# Designing a minibinder for an Enterococcus cupin

The target is a cupin type-1 domain-containing protein from Enterococcus.

Target sequence: MTTNDSIFAKKEDGTNVNYYIFPEFEIHLNSVPGNTTQGWHTHQNIEEILVITAGQIRVETIVDDKKSHKDCQKGDVIRMNNSLHRILNLQNTEATFAVFRFVPQGMDNREIIKNDKKEYSDSEVATILNRE

Starting binder: MMKRIIFYNKDGEIVASYTENNEWHLVKGPEAVKKAFEYQEELSKMNFREQFELMKKIYENDGYRVVLEE

Predicted structure:
């Protein structure tokens, strides 16, 4: 699936988003203009993961009536963990990040994820292709 | 001016619009765009008037009000 298979939308704050919507999770590709502050929000049932792909993003959170922040740049991964938060681009240039949204299963699936890969040799693939 | 399709929620608020040049403009949340994702291929084969008729049918079934602004 490529950006041509997404739905592109422009937000009023100038943010551009490509939405990829699947039954099990969503991916949103965000491009946020310089000097942009998004609104405060929280999530009740979903997890939200951000992966910064370009520029710098400030994530502000409020916990126990105290505001704090973290400045995040390319390669940083942020787990929102249902916090009351907002996203800011305080730089003068565009920043980009991917958003992953899903409903957690409430289970530790690390061993399944770690062990679920089956590798195939080139000869095995050749055999599969010749079964026609 | 460019024609657009305006989407209102159950409270009568504008939540999104879709323009004749095939652009989504969001006002409140992405829900309208997410619903369109299921019909994206079908909509891409339609002219703007056909798109309005389909969008009106599917969105009003889900409680939106859909208006063509000319």

Every structure here, and every rise, fall or tie in binding, is computed rather than measured.

## Trial 1: Glu23→Lys/Phe37→Asn

Under Glu23→Lys/Phe37→Asn, predicted binding is far worse than for the starting binder, our first incumbent. Binder Glu23 originally forms a salt bridge with target Lys10, while Phe37 lies against target Ser6, Ile7, Tyr20 and Ile21. The variant has no reliable pose, but charge repulsion and lost hydrophobic contact could both contribute.

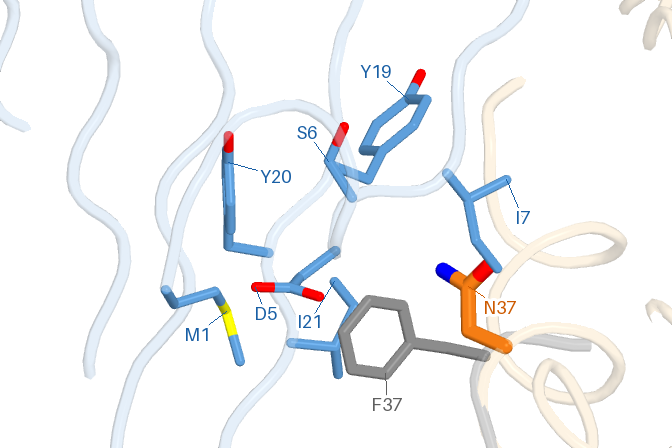
Phe37→Asn laid onto the incumbent's pose, with the old side chain gray, the new one orange, and target residues including Ile7 and Ile21 blue. Here and below, any dashes link polar atoms that lie close in one sampled model; a bond that most other predictions lack is treated as absent in the text.

## Trial 2: Lys34→Asp/Ala36→Gly

Relative to the incumbent, Lys34→Asp/Ala36→Gly makes a poorer predicted binder. In the binder's first helix, Lys34 touches target Ile21 and pairs with target Glu26, while Ala36 grazes target Ile7. The new contacts are uncertain, but aspartate may repel Glu26, and glycine may loosen the helix.

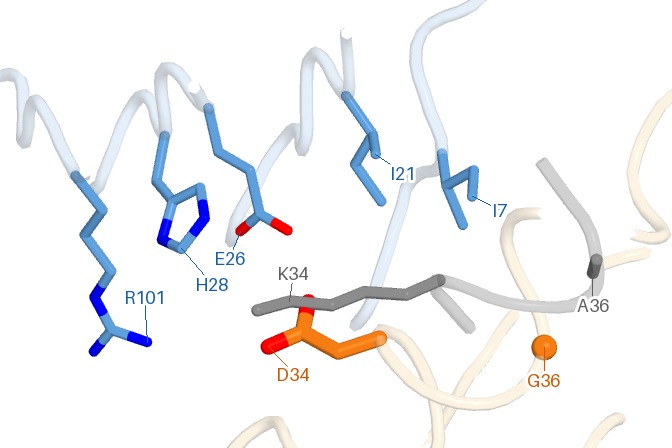
Lys34→Asp/Ala36→Gly near target Ile7, Ile21, Glu26 and Arg101.

## Trial 3: Leu26→His/Val33→Tyr

With Leu26→His/Val33→Tyr included, the binder is expected to underperform the incumbent. Binder Leu26 normally nestles against target Ala9, Lys11 and Tyr19, and Val33 against target Ile7 and Tyr19. Polar rings may fit this largely hydrophobic patch poorly, though the variant cannot be placed reliably.

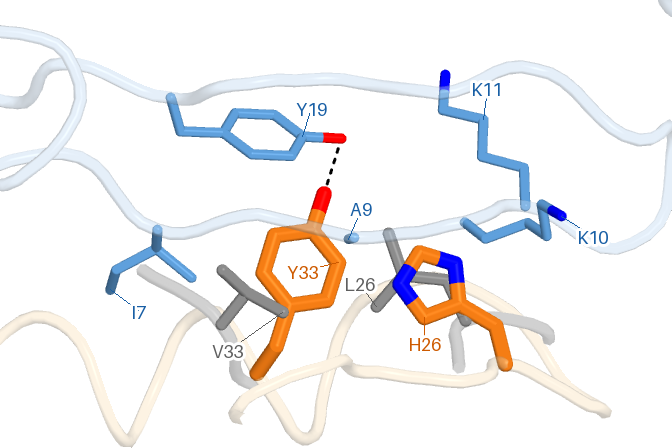
Leu26→His/Val33→Tyr beside target Ile7, Ala9 and Tyr19.

## Trial 4: Val27→Arg/Gln40→Tyr

With Val27→Arg/Gln40→Tyr in place, predicted binding stays about level, so the incumbent stands. Binder Arg27 keeps valine's contact with target Glu12 and adds a salt bridge. Binder Tyr40 still touches target Ile7 but loses glutamine's hydrogen bond to the target's Ser6 backbone. The gain and loss may cancel.

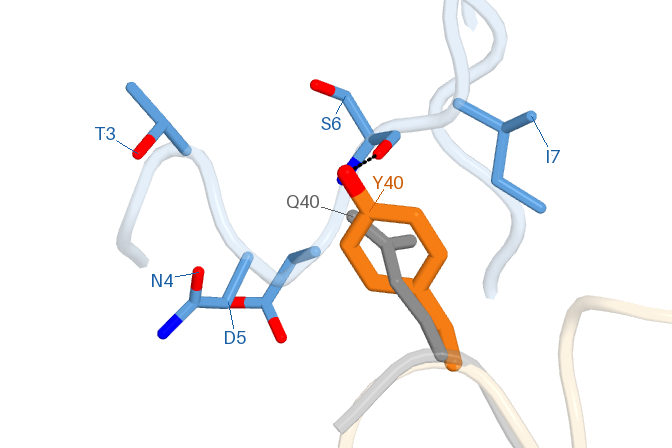
Gln40→Tyr beside target Asp5, Ser6 and Ile7.

## Trial 5: Leu26→Ala/Phe37→Leu

If you make Leu26→Ala/Phe37→Leu, computed binding goes down. Both binder side chains shrink, offering less surface to target Ala9 and Tyr19 at one site and Ile7 and Ile21 at the other. Reduced burial is a plausible cause, with no dependable structure to confirm it.

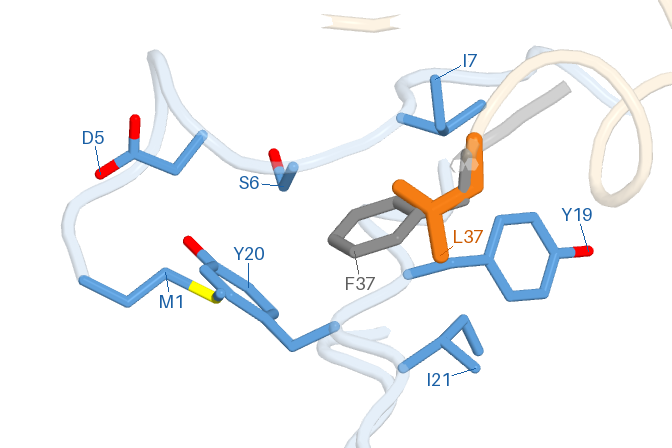
Phe37→Leu near target Ile7, Tyr20 and Ile21.

## Trial 6: Leu26→Ala/Val27→Gly

Per the model, Leu26→Ala/Val27→Gly probably impairs recognition severely, and the pose is unresolved. Alongside the shortened leucine, the binder loses the side chain touching target Glu12. Glycine may also fray the end of the binder's third strand, which pairs with the target backbone.

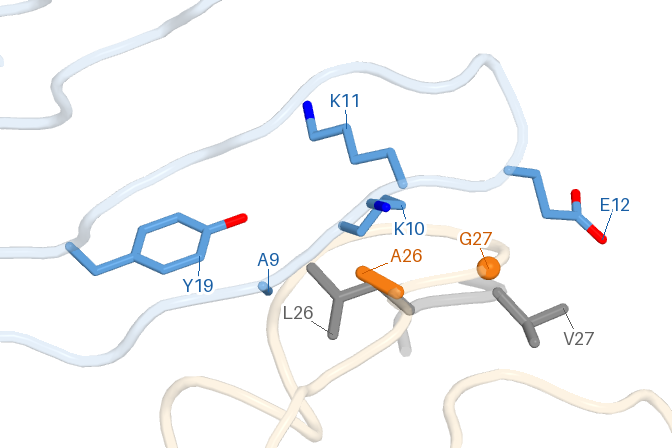
Leu26→Ala/Val27→Gly near target Ala9, Glu12 and Tyr19.

## Trial 7: Trp24→Phe/His25→Glu

Under Trp24→Phe/His25→Glu, modelled binding is worse. In the incumbent, Trp24 covers target Ile7 and Ala9, and His25 leans on target Lys10. Glutamate could in principle attract that lysine, so the smaller ring may be the problem, but the variant's geometry is too uncertain to tell.

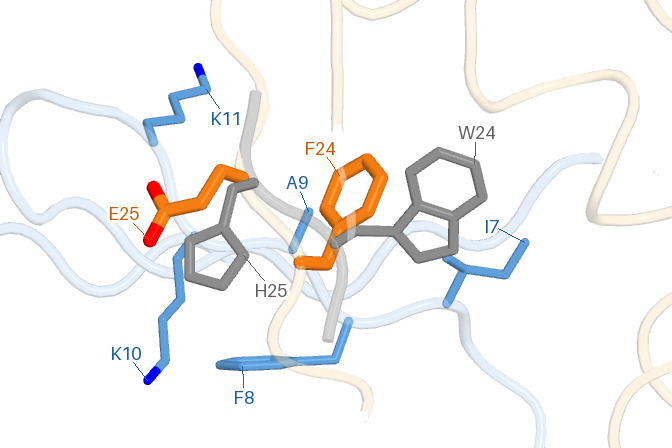
Trp24→Phe/His25→Glu laid onto the incumbent's pose, beside target Ile7, Ala9 and Lys10.

## Trial 8: His25→Asn/Leu26→Pro

Compared with the incumbent, His25→Asn/Leu26→Pro gives a much poorer predicted binder, with no trustworthy pose. Both original binder residues meet target Lys10, Leu26 through a backbone hydrogen bond. Proline lacks an amide hydrogen and distorts strands, so it plausibly disrupts that pairing.

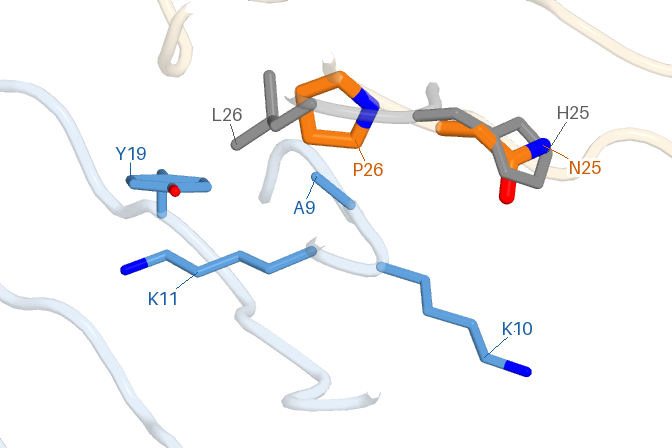
His25→Asn/Leu26→Pro beside target Ala9, Lys10, Lys11 and Tyr19.

## Trial 9: Glu23→Gln/Phe37→Arg

Carrying Glu23→Gln/Phe37→Arg, the binder is expected to trail the incumbent badly. Glutamine removes the charge that pairs with target Lys10, and arginine brings a charge to the greasy surface of target Ile7 and Ile21. Either could hurt, though where they settle is unclear.

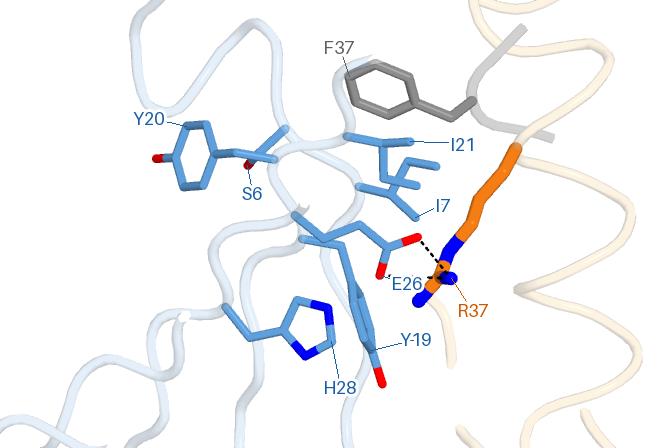
Phe37→Arg near target Ile7, Ile21 and Glu26.

## Trial 10: Pro30→Met/Phe37→Val

With Pro30→Met/Phe37→Val in place, computed binding holds roughly steady, and the incumbent stays. Binder Met30 keeps proline's contact with target Tyr19 and also reaches target His28. Binder Val37 retains target Ile7 and Ile21 but loses Ser6 and Tyr20. Either the ring is dispensable or methionine compensates.

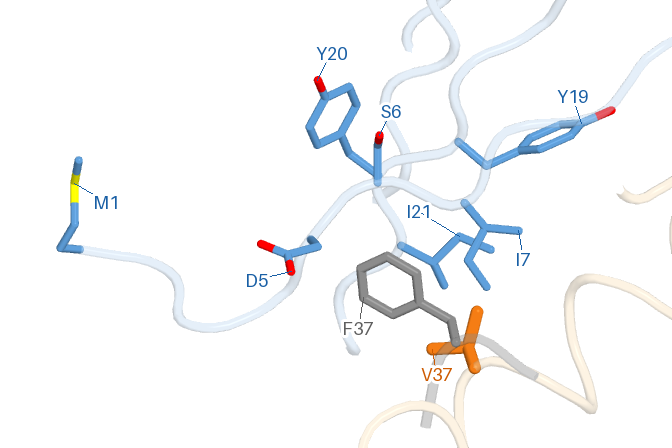
Phe37→Val near target Ile7 and Ile21.

## Trial 11: Trp24→Gln/Ala36→Met

Make Trp24→Gln/Ala36→Met, and predicted binding drops sharply, leaving no convincing pose. Glutamine probably cannot replace tryptophan's broad cover over target Ile7 and Ala9, while methionine may crowd a spot where alanine only brushes Ile7.

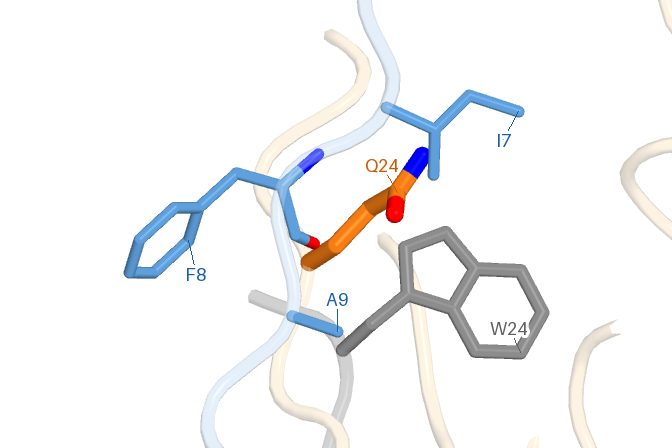
Trp24→Gln beside target Ile7, Phe8 and Ala9.

## Trial 12: Trp24→Ile/Val27→His

According to the model, Trp24→Ile/Val27→His probably weakens recognition. Isoleucine keeps binder position 24 hydrophobic, hinting that size and shape also matter over target Ile7 and Ala9. The new arrangement is uncertain, however, and replacing the valine beside target Glu12 may contribute.

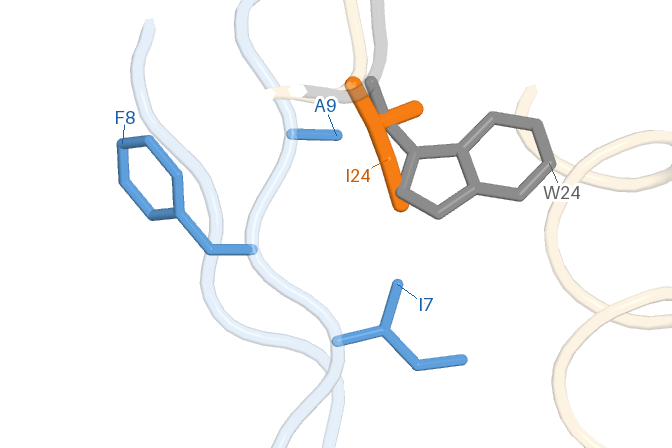
Trp24→Ile beside target Ile7, Phe8 and Ala9.

## Trial 13: Lys34→Tyr/Phe37→Ser

Under Lys34→Tyr/Phe37→Ser, predicted binding is far better, and this variant becomes the incumbent. Binder Tyr34 still touches target Ile21 and trades the salt bridge to target Glu26 for a hydrogen bond. It also removes a positive charge near target Arg101, plausibly relieving repulsion. Binder Ser37 contacts only target Ile21.

The interface shifts elsewhere too. Target Phe8 gains a contact with binder Glu23 and a backbone hydrogen bond with binder Trp24. Meanwhile, binder Leu26 and Pro30 ease away from target Tyr19, and Gln40 loses its bond to target Ser6. Neither mutation can be credited alone.

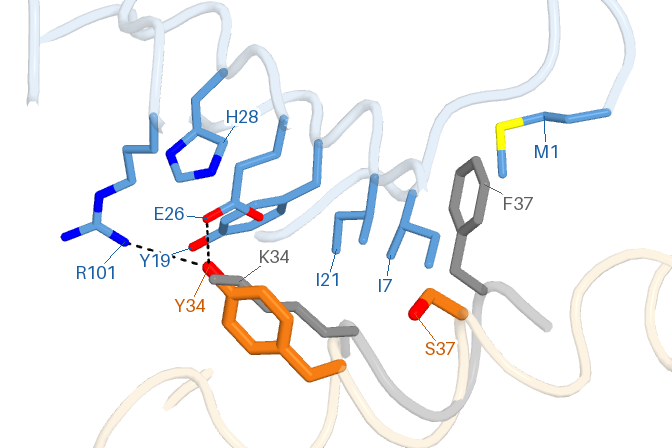
Lys34→Tyr/Phe37→Ser near target Ile21, Glu26 and Arg101.

## Trial 14: Glu23→Asp/Leu26→Ser

Relative to the new incumbent, Glu23→Asp/Leu26→Ser makes a far poorer predicted binder. The binder's shorter Asp23 loses the salt bridge to target Lys10. Its Ser26 keeps the backbone bond but gives up target Ala9, and its Trp24 leaves target Ile7. A new backbone bond from binder Val27 to target Lys10 apparently cannot compensate.

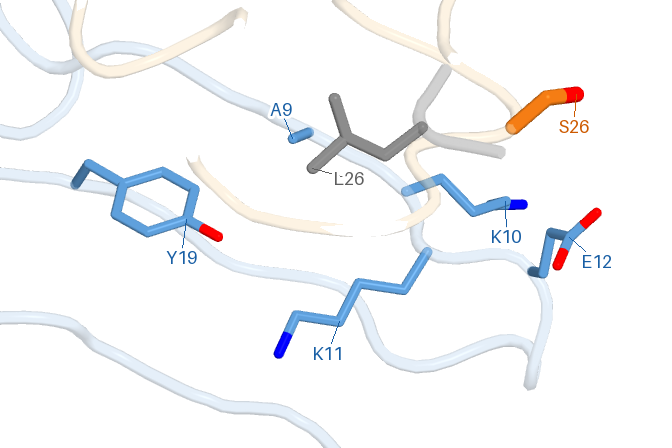
Leu26→Ser beside target Ala9, Lys10 and Tyr19.

## Trial 15: Ser37→Tyr/Gln40→Tyr

With Ser37→Tyr/Gln40→Tyr included, the binder is expected to fall short of the incumbent. Binder Tyr37 extends from target Ile21 to Ile7 and Tyr20, while binder Tyr40 keeps target Ile7 and adds Asp5. These broader contacts do not explain the decline.

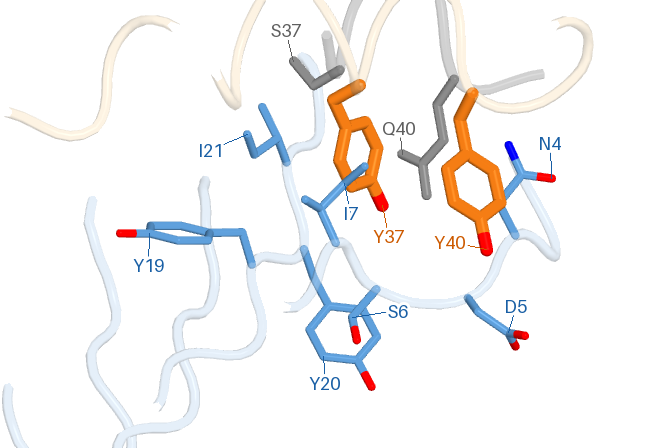
Ser37→Tyr/Gln40→Tyr near target Asp5, Ile7, Tyr20 and Ile21.

## Trial 16: Val27→Lys/Pro30→Ala

With Val27→Lys/Pro30→Ala in place, modelled binding rises, and both mutations carry forward. Binder Lys27 rests against target Glu12, which the incumbent's valine only skims. Binder Ala30, like proline before it, hardly reaches target Tyr19. A long, positive side chain may suit the glutamate, although no salt bridge appears and alanine could also help.

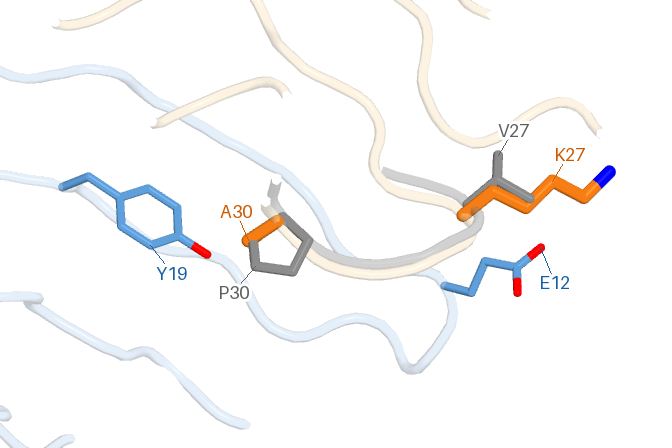
Val27→Lys/Pro30→Ala beside target Glu12 and Tyr19.

## Trial 17: Leu26→Val/Ala30→Leu

If you make Leu26→Val/Ala30→Leu, computed binding goes down steeply. Binder Val26 keeps its backbone bond but loses target Ala9. Binder Leu30 now meets target Tyr19, yet binder Val33 loses that same tyrosine and Ser37 loses target Ile21. Valine may be too short, or the new leucine may push the helix away.

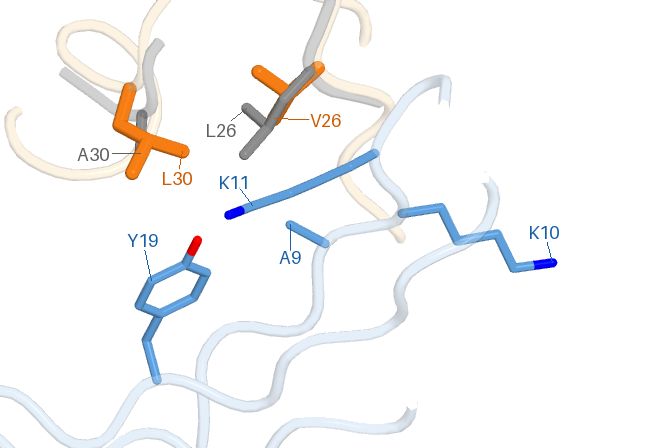
Leu26→Val/Ala30→Leu near target Ala9, Lys10 and Tyr19.

## Trial 18: Ser37→Phe/Gln40→Arg

Per the model, Ser37→Phe/Gln40→Arg probably enhances recognition, and both mutations are kept. Where serine touches only target Ile21, binder Phe37 also reaches target Ile7, Tyr19, Tyr20 and Phe22. Binder Arg40 gives up target Ile7 but preserves the hydrogen bond that the incumbent's glutamine makes to the target's Asp5 backbone.

Binder Leu26 and Ala30 settle onto target Tyr19, and Ala36 onto target Ile7, while the links to target Phe8 disappear. Fuller hydrophobic burial may explain the pair's gain.

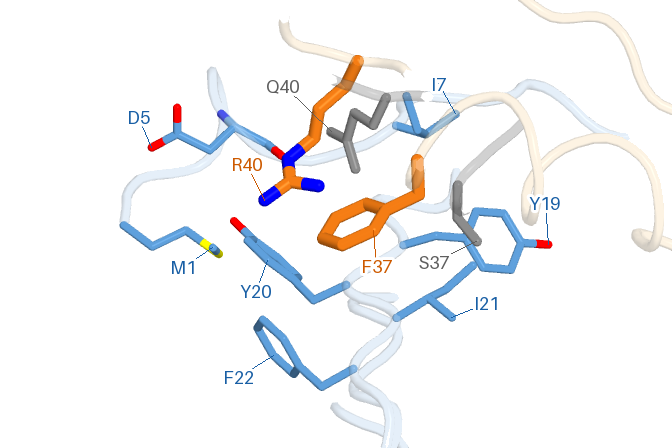
Ser37→Phe/Gln40→Arg near target Asp5, Ile7, Tyr19, Ile21 and Phe22.

## What this target wants from a binder

The best design overall is: MMKRIIFYNKDGEIVASYTENNEWHLKKGAEAVYKAFEYREELSKMNFREQFELMKKIYENDGYRVVLEE

It differs from the start by Val27→Lys/Pro30→Ala/Lys34→Tyr/Gln40→Arg and is predicted to bind far better, with a confidently modelled interface.

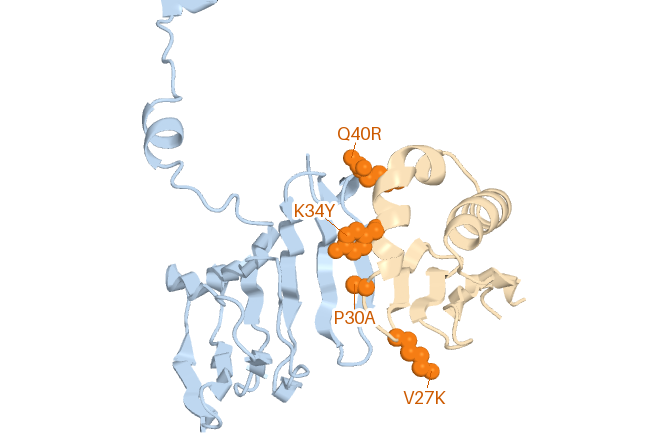
The final complex, with the target pale blue, the binder pale orange and side chains that differ from the start as orange spheres.

The predictions favor a binder strand paired with the target backbone at Lys10. On that strand, Glu23 supplies an acid long enough to reach the lysine, Trp24 a broad ring over target Ile7 and Ala9, and Leu26 a hydrophobic side chain spanning target Ala9 and Tyr19. Every variant altering one of these three fares worse, though always alongside a second mutation.

On the binder's helix, they favor compact, nonpolar Val33 and Ala36 against target Ile7, a neutral hydrogen-bonding Tyr34 at target Glu26, and a hydrogen-bond donor at 40 for the target's Asp5 backbone. Binder position 37 tolerates small residues in some combinations, but the best design uses phenylalanine. Its loop places a long, positive Lys27 by target Glu12 and a small Ala30 by target Tyr19.

The predictions argue against shortening the three strand anchors, putting proline in that strand, or facing target Glu26 with an acid.